Point Mutations in a Nanobody Against the S4 Domain-Containing Protein YaaA

The target is the S4 domain-containing protein YaaA from the Terrabacteria group.

Target sequence: MEQTVTIKTETITLGQLLKLVQLIDTGGAAKWFLQEYNVLVNGERETRRGRKLKDGDRVDVEQIGTFVVVRAE

Starting nanobody, numbered sequentially from its first residue: QVQLVESGGGLVQPGGSLRLSCAASGSISSLVRVGWYRQAPGEQRESVASMIPGGRAHYADSVKGRFTISRDNAKNTVALQMNSLKPEDTAVYYCHAVRLGRTGTDSYWGQGTQVTVSS

Structure prediction before any mutation:
């Protein structure tokens, strides 16, 4: 399954994306989540919650789905 | 739409146990995240326990080792087993669930159930 995630800013962080789609409820939980789940950004494993995401970036979260960042402008 | 109804709250002595249950009106397997939150008077609502696909559970540090979240897809319920209860566990406990869509994420809350641990 794939979800379009619309952002109003130029970028958001991976931790902010996970919170926005409610896979986590606090920024503190992002570190735990990224250690427990295989998360790919544009096909590469990412473990840093501060990774910046921009228009067109694809985030694959194992067993859950894919999130595609789209900038609203 | 998903409706969530909690049950199992009540009054219990310190050191006691309680099992909360949350019944969902829709299929629980369609929910990407299920969990329990609590709110004591004058406090902010805090996450207690949650599960996502793969059966992985995450707990607040204050409840690790004492509380266990589980789900029963056949009965369409989520449970919170609370052992070794303390007065600081006194709160209204809320069931919470998340459903992912193609363009948005839906969040659902129960009405809450009171847990009181007397000292």
């Amino acid at each position: 399954m794939e979800q379009t995630v619309t952002i109003k800013t130029e970028t958001i962080t991976l931790g902010q994306l996970l919170k926005l789609v409610q896979l986590i409820d606090t920024g503190g939980a992002a570190k735990w989540f990224l250690q427990e789940y295989n998360v790919l950004v544009n096909g590469e494993r990412e473990t840093r919650r501060g990774r910046k995401l921009k228009d067109g970036d694809r985030v694959d979260v194992e067993q859950i789905g894919t999130f595609v960042v789209v900038r609203a402008e | 739409q998903v409706q969530l109804v909690e049950s199992g709250g009540g009054l219990v002595q310190p050191g006691g146990s309680l099992r909360l249950s949350c019944a969902a009106s829709g299929s629980i397997s369609s929910l990407v995240r299920v969990g329990w939150y609590r709110q004591a008077p004058g406090e902010q609502r805090e996450s207690v326990a949650s599960m996502i696909p793969g059966g992985r559970a995450h707990y607040a540090d204050s409840v690790k080792g004492r509380f266990t979240i589980s789900r029963d897809n056949a009965k369409n319920t989520v449970a919170l087993q609370m052992n070794s209860l303390k007065p600081e566990d006194t709160a209204v406990y809320y069931c919470h669930a998340v459903r992912l869509g193609r363009t948005g994420t839906d969040s659902y809350w129960g009405q809450g159930t009171q847990v009181t641990v007397s000292s």

The structures and the binding outcomes described here all come from a structure prediction model, and no assay has tested any of them.

Trial 1. The first mutation was S107A, near the end of CDR3. In the starting design, the small polar side chain of S107 only grazed Q22 of the target. With alanine there, the design came out behind in the prediction, and the starting design remained the running best. The model no longer settled on a reliable placement of the binder, so no new contacts can be described. So slight an original contact does not explain the loss.

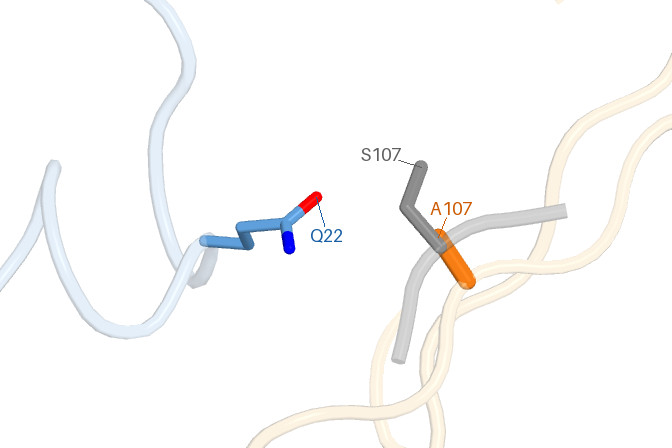
Close-up of S107A, with the old side chain in gray, the new one in orange and target residue Q22 in blue. These views use one predicted model apiece and draw its polar contacts as dashes; the description keeps to bonds found in a majority of the models.

Trial 2. L100D was made in the middle of CDR3. L100 of the binder rested against M1 and F67 of the target, both hydrophobic. The mutation was computed to be strongly unfavorable, and the running best did not change. No trustworthy pose emerged for the variant. The likely reason is that a charged aspartate is a poor replacement for leucine against a greasy surface.

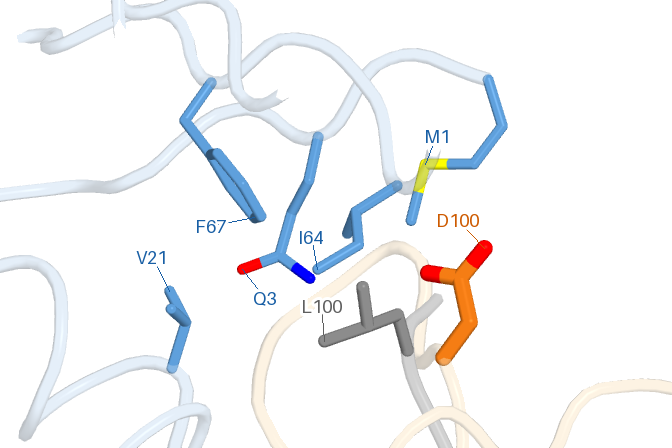
Close-up of L100D, with the variant laid onto the earlier design's pose and target residues M1, Q3, V21, I64 and F67 drawn.

Trial 3. R102Y replaced a long, positively charged CDR3 residue with an aromatic one. R102 met the target through its backbone, which hydrogen-bonded to the backbone of T4. The prediction put the variant level with the running best, so R102 was kept. Y102 lost the bond to T4 and had only a slight contact with Q3, but neighboring residues rearranged. The backbone of G104 now bonded to that of T4 instead of to Q3, and the side chain of T105 turned from Q3 to the backbone of V21. In CDR2, R56 exchanged its salt bridge with E62 for one with E36. These exchanges may have offset one another.

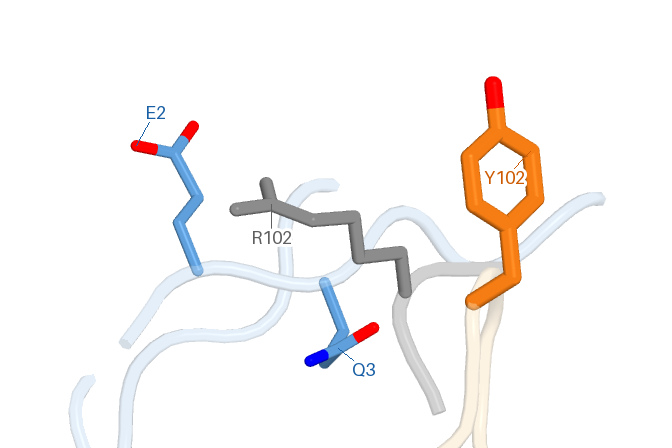
Close-up of R102Y, with target residues E2 and Q3 drawn.

Trial 4. T105L came next, also in CDR3. T105 hydrogen-bonded to Q3 of the target and lay against V21 and Q22. The variant was predicted to bind far worse, and T105 stayed in the running best. The model gave no dependable pose. Leucine can make hydrophobic contact but cannot hydrogen-bond through its side chain, so losing the polar link to Q3 probably contributed.

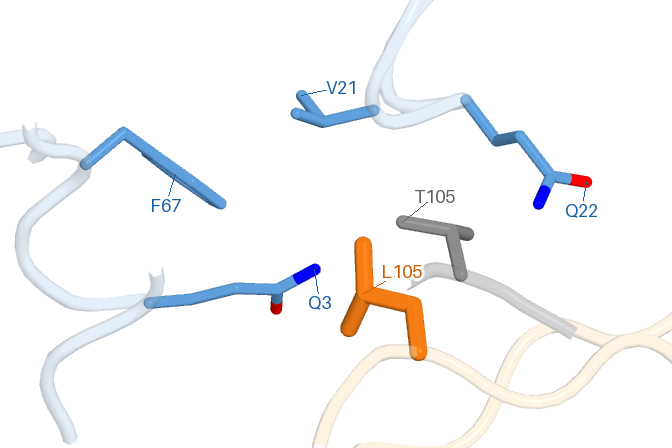
Close-up of T105L, with target residues Q3, V21, Q22 and F67 drawn.

Trial 5. G104N put a polar side chain on a CDR3 residue that had none. G104 hydrogen-bonded to Q3 of the target through its backbone. Here the modelled interface improved, and N104 was carried forward in a new running best. The backbone bond to Q3 was still present, and no new contact from the asparagine side chain was recorded. The contacts therefore do not show where the gain came from.

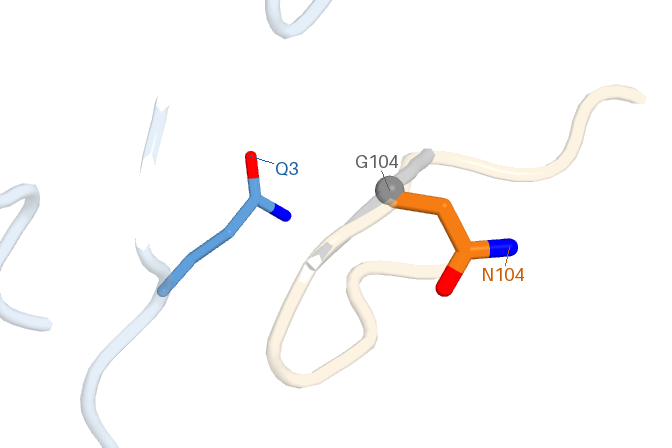
Close-up of G104N, with target residue Q3 drawn.

Trial 6. R33D reversed the charge of a CDR1 residue. R33 formed a salt bridge with D25 of the target and also packed against D25 and L23. The variant came out far behind in the prediction, leaving the running best as it was. The binder could not be placed with confidence. Aspartate would bring a negative charge toward the negative D25, so repulsion in place of attraction is the probable cause.

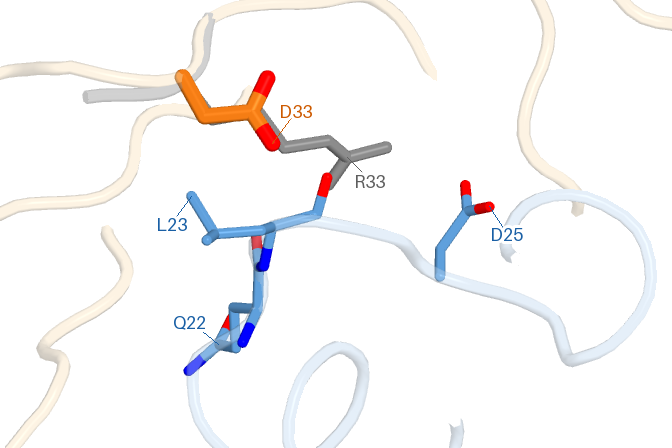
Close-up of R33D, with the variant laid onto the earlier design's pose and target residues Q22, L23 and D25 drawn.

Trial 7. S107T returned to the CDR3 position of the first trial, this time keeping the hydroxyl group and adding a methyl. S107 still made only a marginal contact with Q22. The modelled interface deteriorated, and serine was retained. T107 actually packed more fully against Q22, so extra contact here did not bring a better prediction. As threonine keeps the hydroxyl, losing that group cannot be the whole story at this position, and the contacts leave the result unexplained.

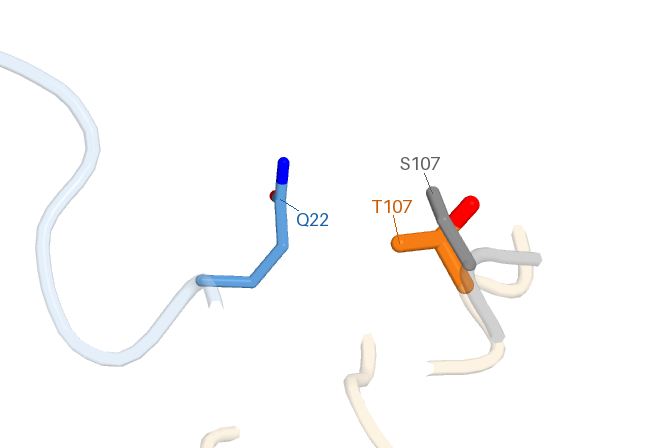
Close-up of S107T, with target residue Q22 drawn.

Trial 8. G55N added a polar side chain in CDR2. In the running best, the backbone of G55 hydrogen-bonded to Y37 of the target. The mutation was computed to be neither favorable nor unfavorable to any clear degree, and G55 was kept. N55 held no lasting contact with the target, so the bond from G55 to Y37 appears to have been dispensable in the model.

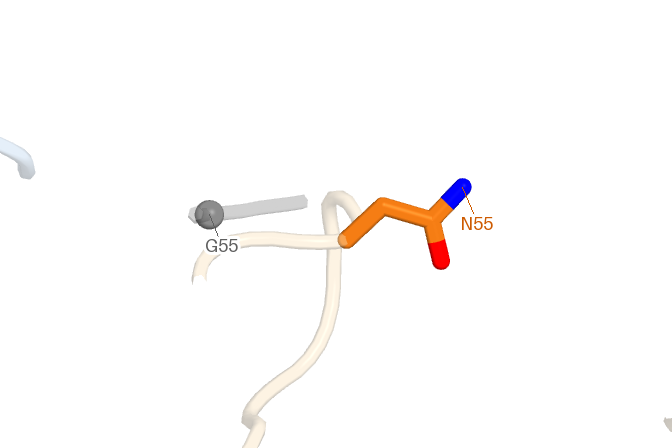
Close-up of G55N, with the old binder laid onto the new pose and no target residue close enough to be drawn.

Trial 9. P53V exchanged one nonpolar CDR2 residue for another. P53 hydrogen-bonded to Y37 of the target through its backbone. The variant was predicted to bind better, and V53 joined N104 in the new running best. The backbone bond to Y37 survived, the valine side chain packed against I64, and H58 of the binder gained a hydrogen bond to E36. Valine's hydrophobic side chain suits I64, which may account for part of the improvement.

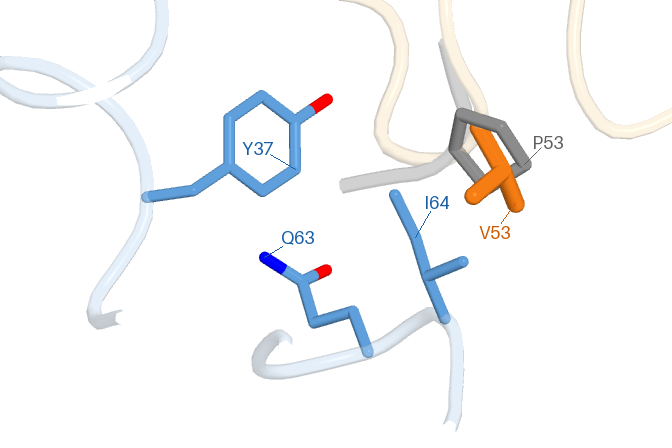
Close-up of P53V, with target residues Y37, Q63 and I64 drawn.

Trial 10. V32Y placed a much larger, aromatic side chain in CDR1. V32 was packed against L23 and I64, two hydrophobic residues of the target. The prediction turned sharply against this variant, and V32 stayed. No pose could be relied on. Tyrosine is considerably bulkier than valine and carries a polar hydroxyl, so it may simply have been too large for the space.

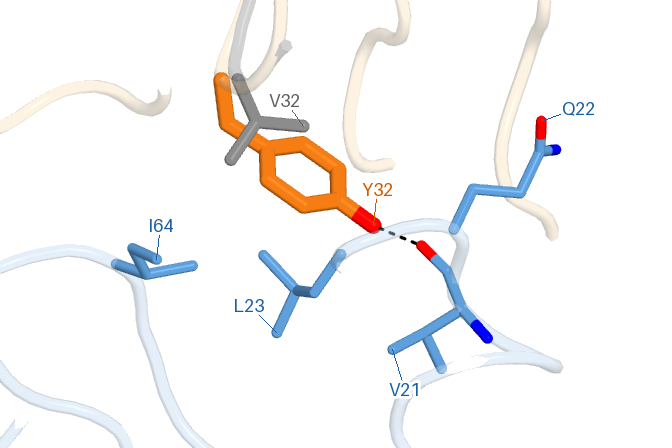
Close-up of V32Y, with target residues V21, Q22, L23 and I64 drawn.

Trial 11. R56Y removed a positive charge from CDR2. In the running best, R56 had only light contact with E36 and Y37 of the target. The variant came out behind in the prediction and was not adopted. Y56 packed against W32, E36 and Y37, a broader contact than arginine had made, while H58 lost its hydrogen bond to E36. The loss of a positive charge near the negative E36 is a plausible reason.

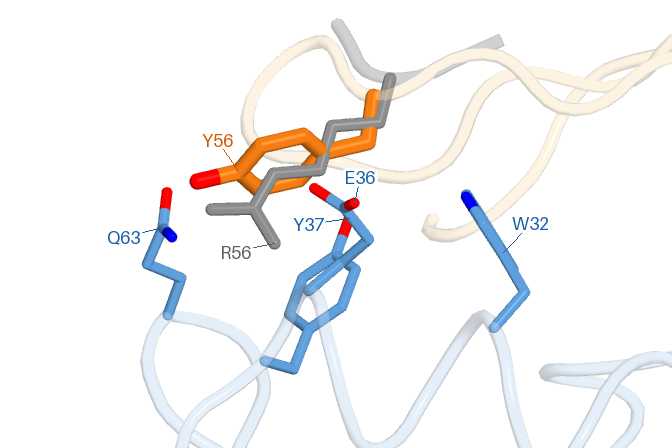
Close-up of R56Y, with target residues W32, E36, Y37 and Q63 drawn.

Trial 12. R102Y was tried again, now alongside N104 and V53. As before, R102 was joined to T4 of the target by a backbone-to-backbone hydrogen bond. The outcome was again about even, and arginine was kept. This time Y102 preserved the bond to T4. A contact made by the backbone need not depend on the side chain, which fits the small effect.

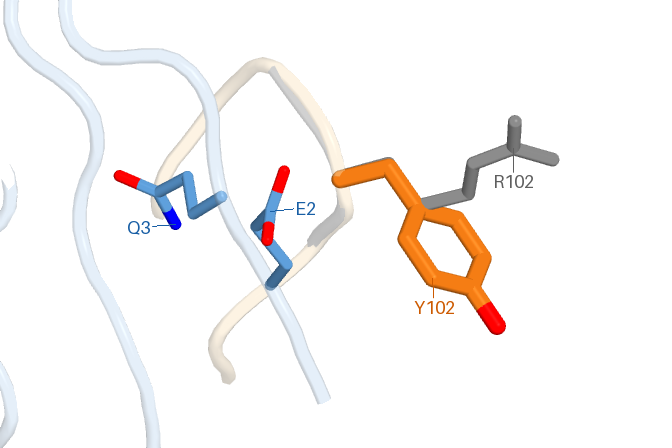
Close-up of R102Y, with target residues E2 and Q3 drawn.

Trial 13. R33H revisited CDR1 with a milder change than aspartate. R33 still had its salt bridge to D25 and its packing against L23 and D25. Histidine was nonetheless computed to be highly unfavorable, and R33 remained. Once more the model found no pose worth trusting. Histidine is shorter than arginine and usually mostly uncharged near neutral pH, so it would probably be a weak substitute opposite D25.

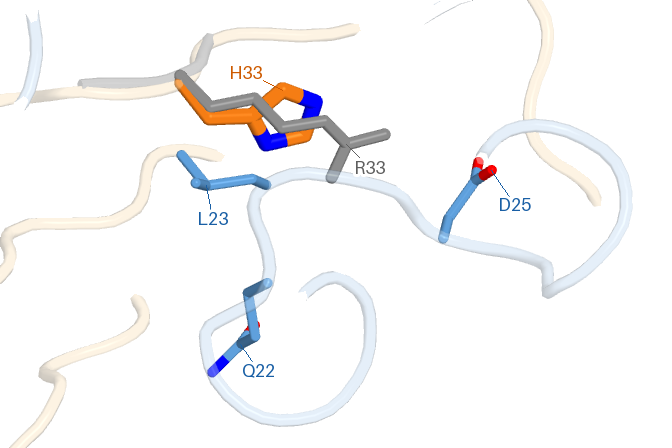
Close-up of R33H, with the variant laid onto the earlier design's pose and target residues Q22, L23 and D25 drawn.

Trial 14. I52F enlarged a hydrophobic CDR2 side chain. I52 lay against L23, F33 and Y37 of the target. The two designs could not be separated in the prediction, so I52 was retained. F52 kept all three contacts and added W32. Around it, R33 gained a hydrogen bond to the backbone of Q22, and R56 gained packing on W32 and a salt bridge with E62. Against that, V32 lost its contact with L23, R33 its packing on D25, and S47 its hydrogen bond to D25. The gains and losses may have roughly cancelled.

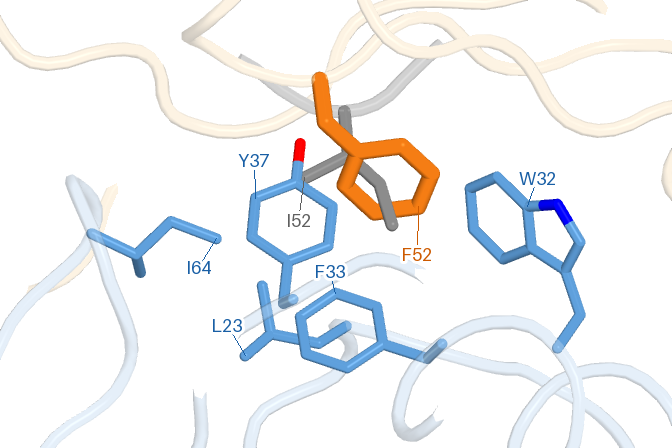
Close-up of I52F, with target residues L23, W32, F33, Y37 and I64 drawn.

Trial 15. H58N substituted a smaller polar residue in CDR2. H58 packed against W32 of the target and hydrogen-bonded to E36. With asparagine, the modelled interface deteriorated, and H58 was kept. N58 still packed against W32 but no longer bonded to E36, and that missing bond is the likeliest cause.

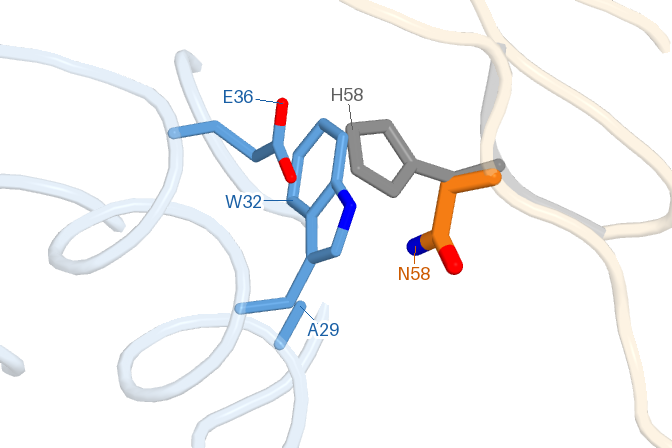
Close-up of H58N, with target residues A29, W32 and E36 drawn.

Trial 16. H58Y tested a larger aromatic residue at the same position. The starting point was again H58 packed on W32 and bonded to E36. Tyrosine was also predicted to bind worse, and the running best stood. Y58 packed against both A29 and W32, but the hydrogen bond to E36 was gone. Its added aromatic bulk apparently did not make up for that loss.

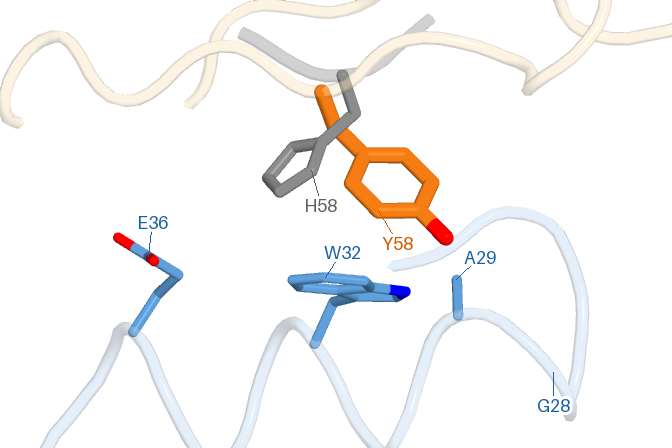
Close-up of H58Y, with target residues G28, A29, W32 and E36 drawn.

Trial 17. T105P put a rigid, nonpolar residue into CDR3. T105 was still hydrogen-bonded to Q3 of the target and packed against V21 and Q22. The variant fell far behind in the prediction, and T105 was retained. P105 kept its packing on V21 and Q22 but lost the bond to Q3. The backbone bond from N104 to Q3 and the packing of V32 on I64 disappeared too. As with leucine, the lack of a side chain able to hydrogen-bond to Q3 probably mattered.

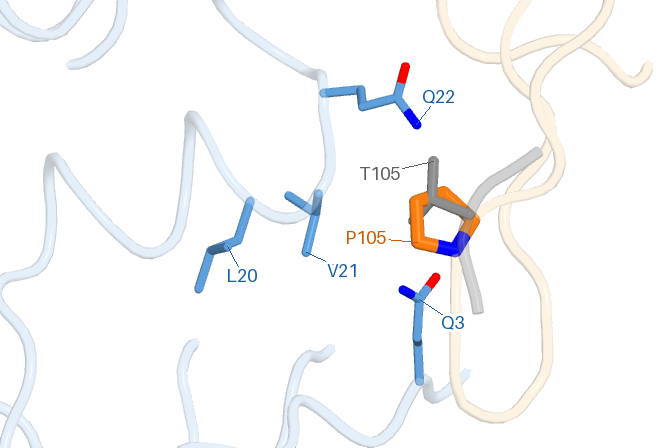
Close-up of T105P, with target residues Q3, L20, V21 and Q22 drawn.

Trial 18. R56D reversed the charge at the CDR2 position where tyrosine had been tried. R56 made light contact with E36 and Y37 of the target. Aspartate was computed to be unfavorable, and R56 was kept. D56 sat close to E36, a residue of the same charge, and repulsion between them is the simplest explanation. V32 also lost its packing on L23 and I64, and V53 its packing on I64.

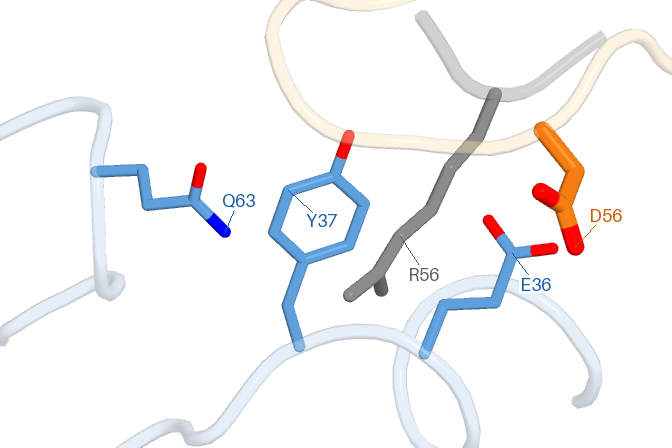
Close-up of R56D, with target residues E36, Y37 and Q63 drawn.

The overall best design was therefore the starting nanobody with G104N and P53V. It was predicted to bind far better than the starting design, although the model's confidence in its interface was only moderate.

Final nanobody sequence: QVQLVESGGGLVQPGGSLRLSCAASGSISSLVRVGWYRQAPGEQRESVASMIVGGRAHYADSVKGRFTISRDNAKNTVALQMNSLKPEDTAVYYCHAVRLGRTNTDSYWGQGTQVTVSS

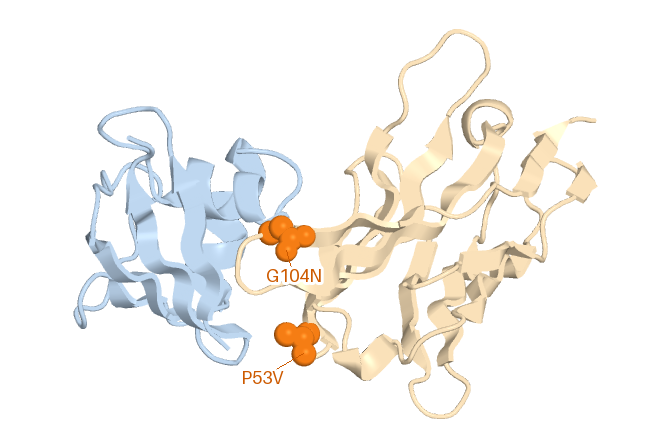
The whole final complex, with the target in pale blue, the binder in pale orange and the side chains that differ from the start shown as orange spheres.

What this target wants from a binder

The predictions favor a positive charge in CDR1 facing D25. R33 fills that role, and neither aspartate nor histidine could replace it. Beside it, V32 supplies a compact hydrophobic contact with L23 and I64, where tyrosine fared very badly. In CDR3, L100 meets F67, and a charged residue is best avoided there. T105 should keep a side chain that can hydrogen-bond to Q3, since leucine and proline were both heavily disfavored.

In CDR2, the predictions favor histidine at 58, which combines packing on W32 with a hydrogen bond to E36; asparagine and tyrosine kept only the packing. Arginine is preferred at 56, near E36, and a negative charge there is best avoided. Valine at 53 outperformed proline, plausibly through I64, though the new bond from H58 to E36 appeared at the same time.

Some preferences lack a clear cause. Asparagine at 104 was favored over glycine without a visible new contact, and serine at 107 was favored over alanine and threonine. Other positions look tolerant: R102Y, G55N and I52F changed little. A broader contact was no guarantee of a better prediction, as R56Y, H58Y and S107T all showed.